Biochemist: The target is a collagen-like protein from Aquimarina.

Target sequence: MSFIVLSCEGEDGAIGPQGEQGLQGNTGESGTANIIYSEWINTGLSDNITSVNTSFTFDAPEINAEILNSGIILVYGRFFDTNNGIRVYQLPITVGVGSTRLSYLFNASSGKIEVRINSAEIIGTNDFLQQYRYVIIPQDQASKSSLDYTKMSYQEIKNILEIPFE

Starting minibinder: DVRVYLVIENNELDFGIGDYEISLVVELNPGTSASKTFTIELGSVKVESEEEAEELREQIEEYEELAEEIREELERLQ

Predicted starting complex, target first:
Amino acid sequence: MSFIVLSCEGEDGAIGPQGEQGLQGNTGESGTANIIYSEWINTGLSDNITSVNTSFTFDAPEINAEILNSGIILVYGRFFDTNNGIRVYQLPITVGVGSTRLSYLFNASSGKIEVRINSAEIIGTNDFLQQYRYVIIPQDQASKSSLDYTKMSYQEIKNILEIPFE
Amino acid sequence: DVRVYLVIENNELDFGIGDYEISLVVELNPGTSASKTFTIELGSVKVESEEEAEELREQIEEYEELAEEIREELERLQ
């Protein structure tokens, strides 16, 4: 298994980590060697969001035309609860009540993923999903399996892909 | 201090066609070292038409009213 070493080479801002954040092959299982996952990625969002919507983009260089046309892209966000640990959710997701509802959506294009956060009121602080991870399943890998990866829990995905526990 | 809110998974903005899983989360003393969190699963909903989407939006409003009732009662007990 190749685990990604992040290298900060002076690139800053909205550009995501350089290099891939871990490619996982599952040598004991059928054919998961081509599945790609990132490390947990920060947003760079302001601590005081003054609009009803915002977005941020991170690099996903593995996304090309073939992935966009035929692959599966999964996006997860995680929330850090002070006493109850980490909760991970698959996007899209909505949290909150009434005017404090936040909807987390994503879209992908060549080389990047954009996460959008929408609300009925000024967002203020993004207190829920603070870091993000993507998983890319190419068509040749997806077609070898009867699994519906979009319906699997994050824990099931981690086990199949042998993503390190964090 | 008490916070109660919904988590709605697999949704779009405005709750259109799709499959949704809905939970209610209760946080006691959020943001402190004494915080506790409880999750109550409310159910799964499949929406296949605009009529069902409207029903889901109405159901969400009812769950939001329930969340506020729970928050108020728990605040009263603290």

Every structure and outcome here is computed, not measured.

Does changing binder asparagine 10 to leucine favour binding? Its backbone hydrogen-bonds to that of target Pro92.

Structural biologist: It strongly disfavours predicted binding, leaving no reliable pose. This loop may need a backbone shape that asparagine adopts more easily than leucine.

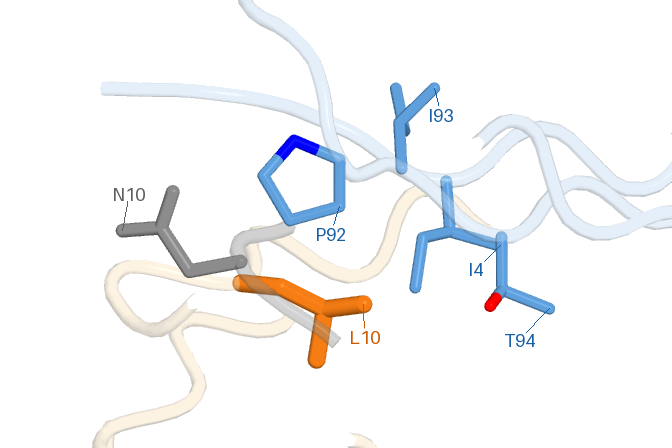
Asparagine 10 (gray) to leucine (orange), with target Pro92, Ile93 and Thr94 in blue. Each close-up shows one of several predicted models, with close polar atoms joined by dashes; the text counts only contacts that most of the models share.

Biochemist: Any penalty from aspartate 19 to tryptophan? In the binder's second strand, it forms a salt bridge with target Lys151.

Structural biologist: Yes, a large predicted penalty, and the binder's placement becomes uncertain. The lost charge or the added bulk could be responsible.

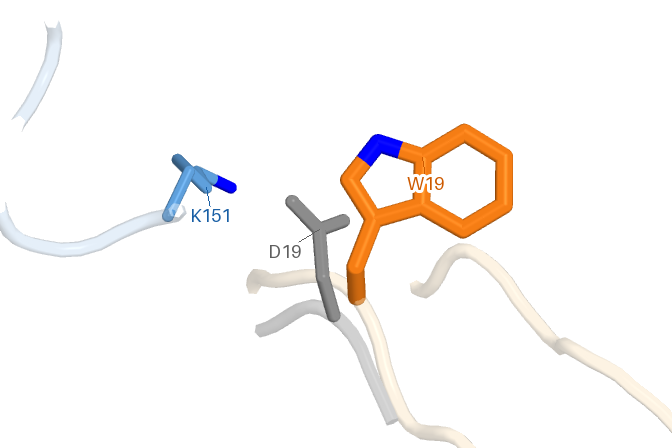
Aspartate 19 to tryptophan, overlaid on the earlier pose, with target Lys151.

Biochemist: How does valine 7 to alanine compare with the baseline? This first-strand residue sits against target Tyr89, Ile93 and Val95.

Structural biologist: It probably underperforms, and no convincing complex emerges. Alanine seems too small to cover that hydrophobic patch.

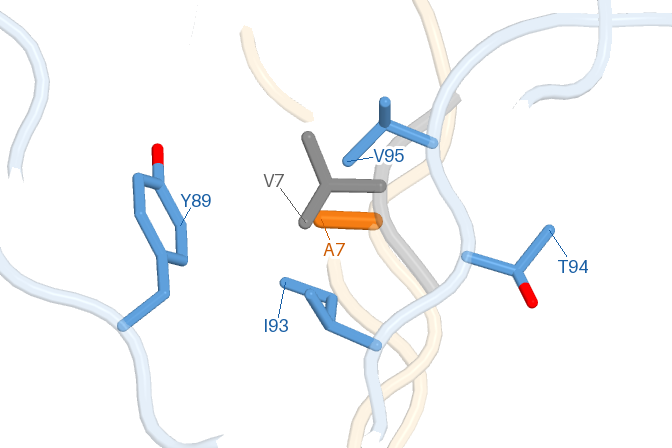
Valine 7 to alanine, with target Tyr89, Ile93 and Val95.

Biochemist: Does threonine 37 to valine help or hurt? It hydrogen-bonds to target Asn84 from the third strand.

Structural biologist: It favours predicted binding and becomes the baseline. Valine rests against Asn84, suggesting the hydrogen bond is dispensable, though the contacts don't explain the gain.

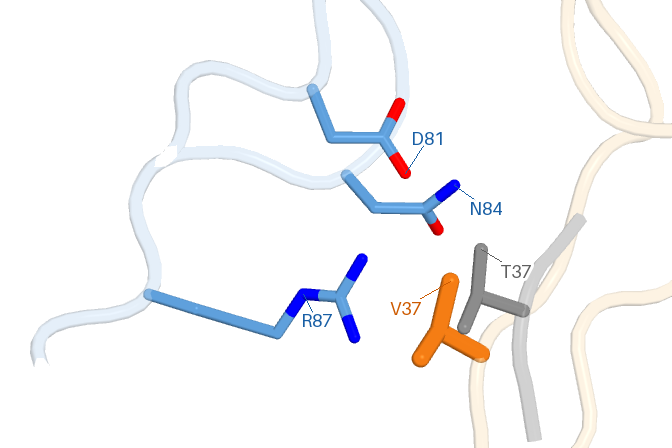
Threonine 37 to valine, with target Asp81, Asn84 and Arg87.

Biochemist: Any cost to glycine 31 to histidine plus threonine 32 to glutamine? In this loop, Gly31 grazes target Asn83 and the Thr32 backbone hydrogen-bonds to it.

Structural biologist: Yes, a predicted cost. His31 finds no lasting partner, Gln32 keeps the bond, and binder Leu13 gains target Leu105. Losing glycine's flexibility might matter, but neither substitution is tested alone.

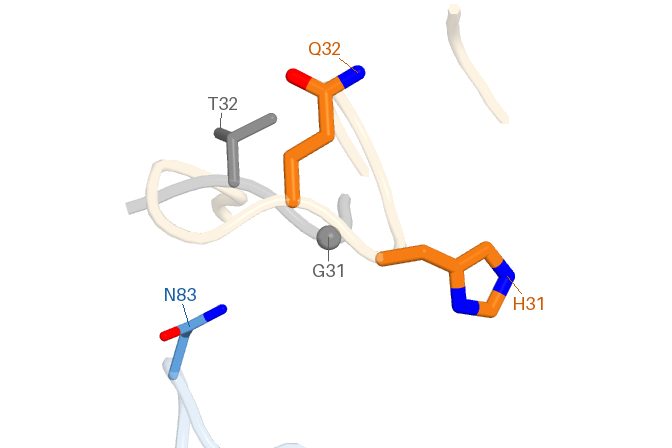
Glycine 31 to histidine and threonine 32 to glutamine, with target Asn83.

Biochemist: Evaluate glutamate 64 to aspartate, in the binder's helix. On the target, it touches Val97, hydrogen-bonds to the Gly98 backbone and forms a salt bridge with Arg101.

Structural biologist: It probably outperforms the baseline, and is carried forward. Those contacts persist, while binder Tyr5 gains target Val95 and the binder's Ser33 backbone bonds to target Asn83. The shorter acid may let the binder settle more snugly.

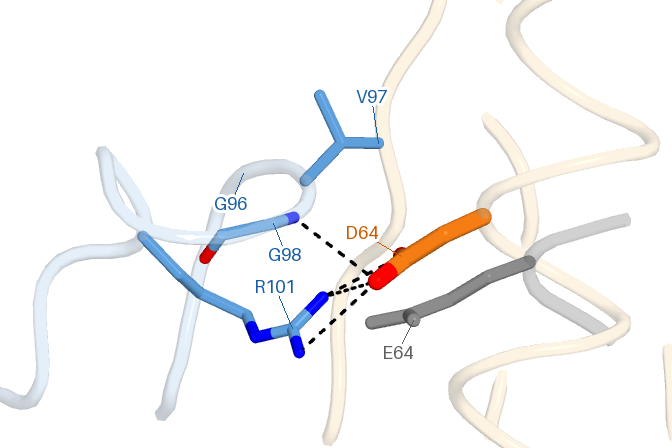
Glutamate 64 to aspartate, with target Val97, Gly98 and Arg101.

Biochemist: Is isoleucine 8 to tryptophan favourable? This first-strand residue lies against target Thr94, and their backbones hydrogen-bond.

Structural biologist: It is predicted to be highly unfavourable. Trp8 keeps those contacts and reaches target Arg101, but the binder shifts. Despite gains elsewhere, its Glu9 loses target Ile93 and its Ser33 loses target Asn83. The bulky ring probably forces a poorer fit.

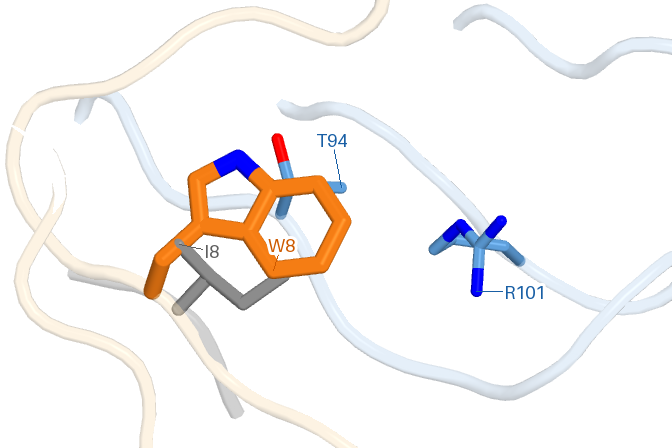
Isoleucine 8 to tryptophan, with target Thr94 and Arg101.

Biochemist: Any penalty from valine 37 to glutamate with aspartate 64 to tyrosine? The valine touches target Asn84; the aspartate engages target Val97, Gly98 and Arg101.

Structural biologist: A heavy one is predicted, with no dependable pose. Tyrosine cannot make the salt bridge, a plausible cause, but either substitution could contribute.

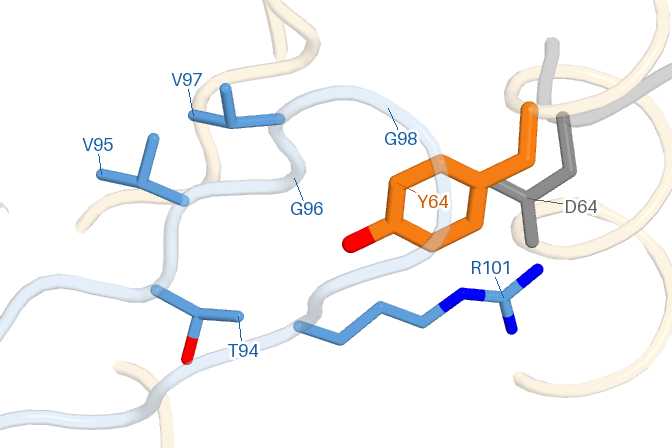
Aspartate 64 to tyrosine, with target Val97, Gly98 and Arg101.

Biochemist: How does alanine 34 to isoleucine fare? This loop residue only brushes target Asn83.

Structural biologist: It probably matches the baseline, so alanine stays. Isoleucine also just skims Asn83, apparently finding little to pack against.

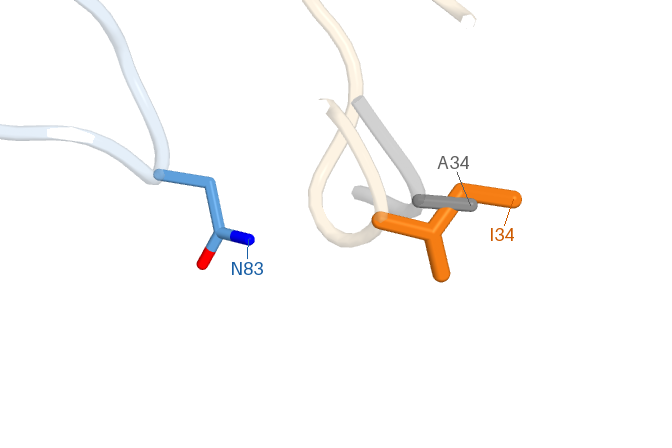
Alanine 34 to isoleucine, with target Asn83.

Biochemist: Comment on serine 33 to glutamine, next door, where the backbone hydrogen-bonds to target Asn83.

Structural biologist: It disfavours modelled binding. The pose moves and Gln33 scarcely reaches Asn83. New hydrogen bonds form elsewhere, but losses include binder Glu27's salt bridge with target Arg87. The loop may accommodate a small residue better here.

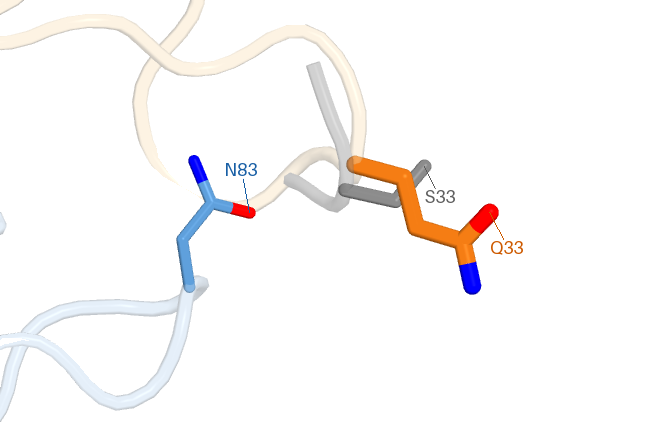
Serine 33 to glutamine, with target Asn83 and the old binder overlaid on the new pose.

Biochemist: Is there a penalty for alanine 34 to glutamate plus aspartate 64 to glutamate? The alanine grazes target Asn83; the aspartate meets target Val97, Gly98 and Arg101.

Structural biologist: Yes, a large computed penalty. Glu34 has no stable contact and Glu64 keeps its partners, but the binder shifts and its Tyr5 loses target Val95. Undoing the earlier gain at 64 likely explains part, and the new charge at 34 may add to it.

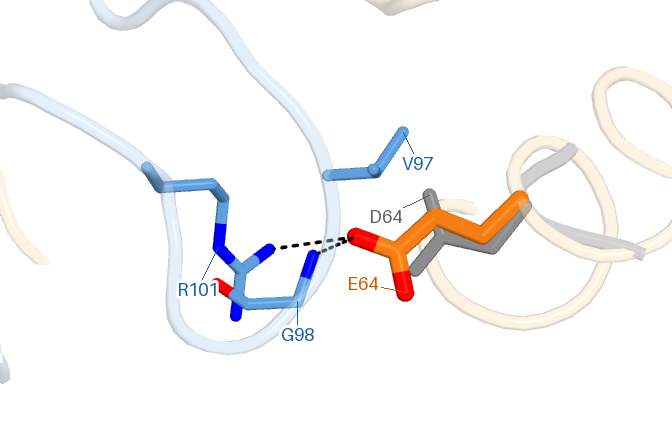
Aspartate 64 to glutamate, with target Val97, Gly98 and Arg101 and the old binder overlaid on the new pose.

Biochemist: Assess arginine 3 to lysine, a first-strand position without a consistent target contact.

Structural biologist: The variant probably equals the baseline, and isn't kept. Lysine likewise has no steady partner and preserves the charge, which may explain the tie, although binder Ser33 loses its bond to target Asn83.

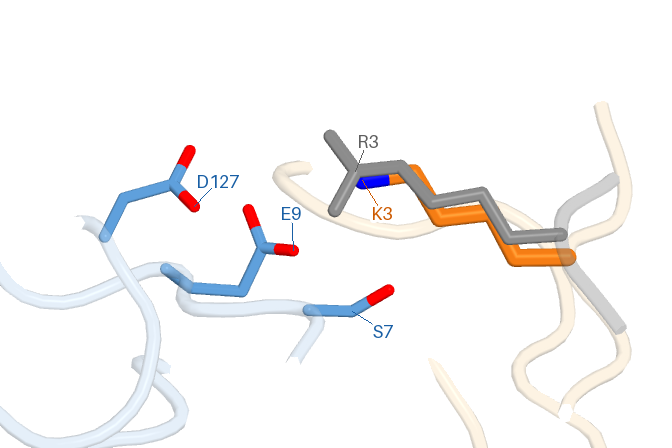
Arginine 3 to lysine, with target Ser7, Glu9 and Asp127.

Biochemist: Does leucine 6 to asparagine favour binding? Its backbone pairs with that of target Gly96.

Structural biologist: It sharply disfavours predicted binding, and no trustworthy pose remains. Although the contact uses the backbone, leucine's hydrophobic side chain may hold the strand in shape.

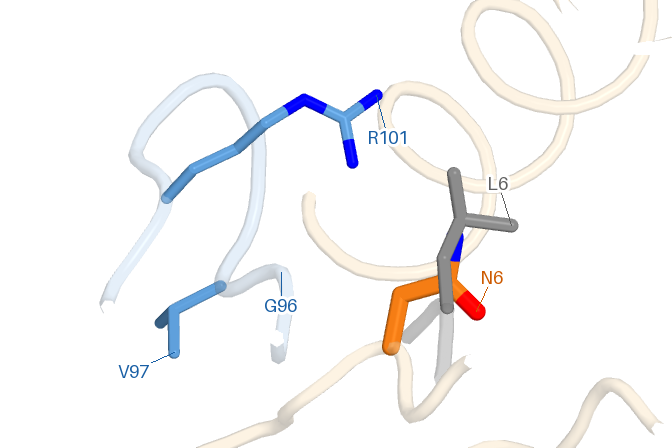
Leucine 6 to asparagine, with target Gly96, Val97 and Arg101.

Biochemist: Any cost from tyrosine 5 to tryptophan? Its neighbours on the target are Val95 and Gly96.

Structural biologist: Yes, a cost is expected. Trp5 retains only Gly96. Binder Leu13 gains target Leu105, but binder Asn11 stops packing against target Thr94 and the salt bridge to target Arg87 breaks. The larger ring probably fits less well.

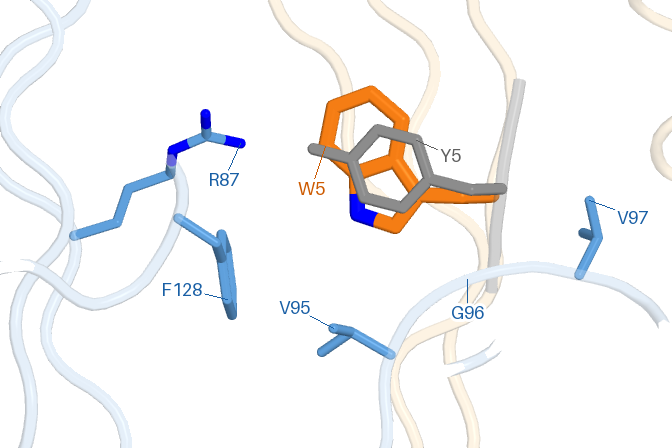
Tyrosine 5 to tryptophan, with target Arg87, Val95, Gly96 and Phe128.

Biochemist: Evaluate glutamate 9 to glutamine with asparagine 11 to glycine, where the first strand becomes a loop. Glu9 touches target Ile93; Asn11 touches and hydrogen-bonds to target Thr94.

Structural biologist: The pair probably outperforms the baseline, and both are kept. Gln9 retains Ile93 and hydrogen-bonds to the target backbone at Gln90 and Pro92. Binder Gly11 and Glu12 bond to Thr94 through their backbones. Glutamine can donate hydrogen bonds that glutamate cannot, and glycine may ease the turn, but the credit can't be divided.

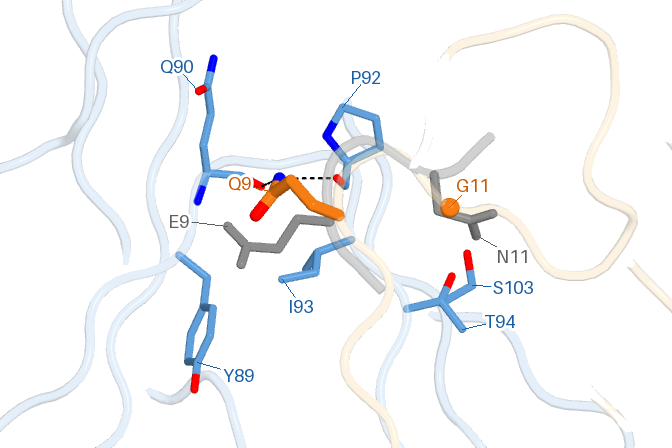
Glutamate 9 to glutamine and asparagine 11 to glycine, with target Gln90, Pro92, Ile93 and Thr94.

Biochemist: Does valine 37 to aspartate favour or disfavour binding? The valine rests against target Asn84.

Structural biologist: Neither, by prediction, so valine stays. Asp37 hydrogen-bonds to Asn84 and forms a salt bridge with target Arg87, but sits near the like-charged target Asp81, while binder Ser35 loses its bonds to Asn84. These effects may cancel.

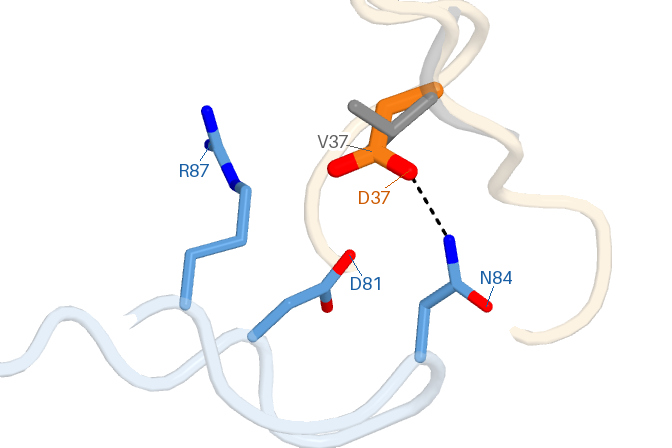
Valine 37 to aspartate, with target Asp81, Asn84 and Arg87.

Biochemist: Which design is best overall?

Structural biologist: The one combining glutamate 9 to glutamine, asparagine 11 to glycine, threonine 37 to valine and glutamate 64 to aspartate. It is predicted to be far better than the start, with a confidently modelled interface.

Final sequence: DVRVYLVIQNGELDFGIGDYEISLVVELNPGTSASKVFTIELGSVKVESEEEAEELREQIEEYDELAEEIREELERLQ

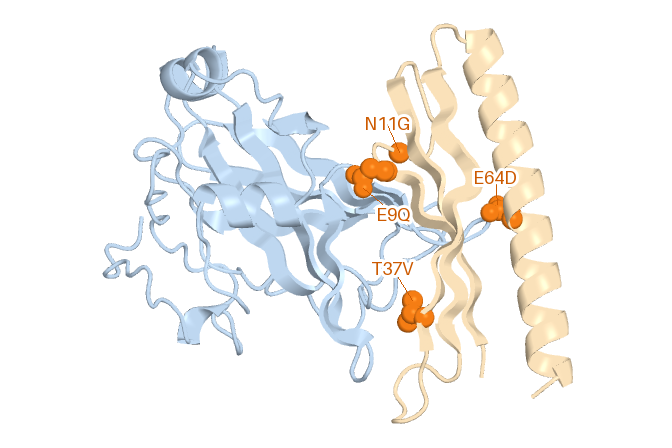
The final complex, with the target pale blue, the binder pale orange and substituted side chains as orange spheres.

Biochemist: What does this target want from a binder?

Structural biologist: The predictions favour a binder strand and loop pairing with the target backbone at Pro92, Thr94 and Gly96. On the binder, they prefer tyrosine at 5, hydrophobic Leu6, Val7 and Ile8, asparagine at 10, and hydrogen-bonding Gln9 together with flexible Gly11. A short acid at 64 suits target Arg101, small Ser33 suits the loop beside target Asn83, and valine or aspartate at 37 serves against target Asn84.

They argue against tryptophan at binder positions 5, 8 or 19, asparagine at 6, alanine at 7, leucine at 10 and glutamine at 33. Extra contacts bought by shifting the binder show no predicted benefit.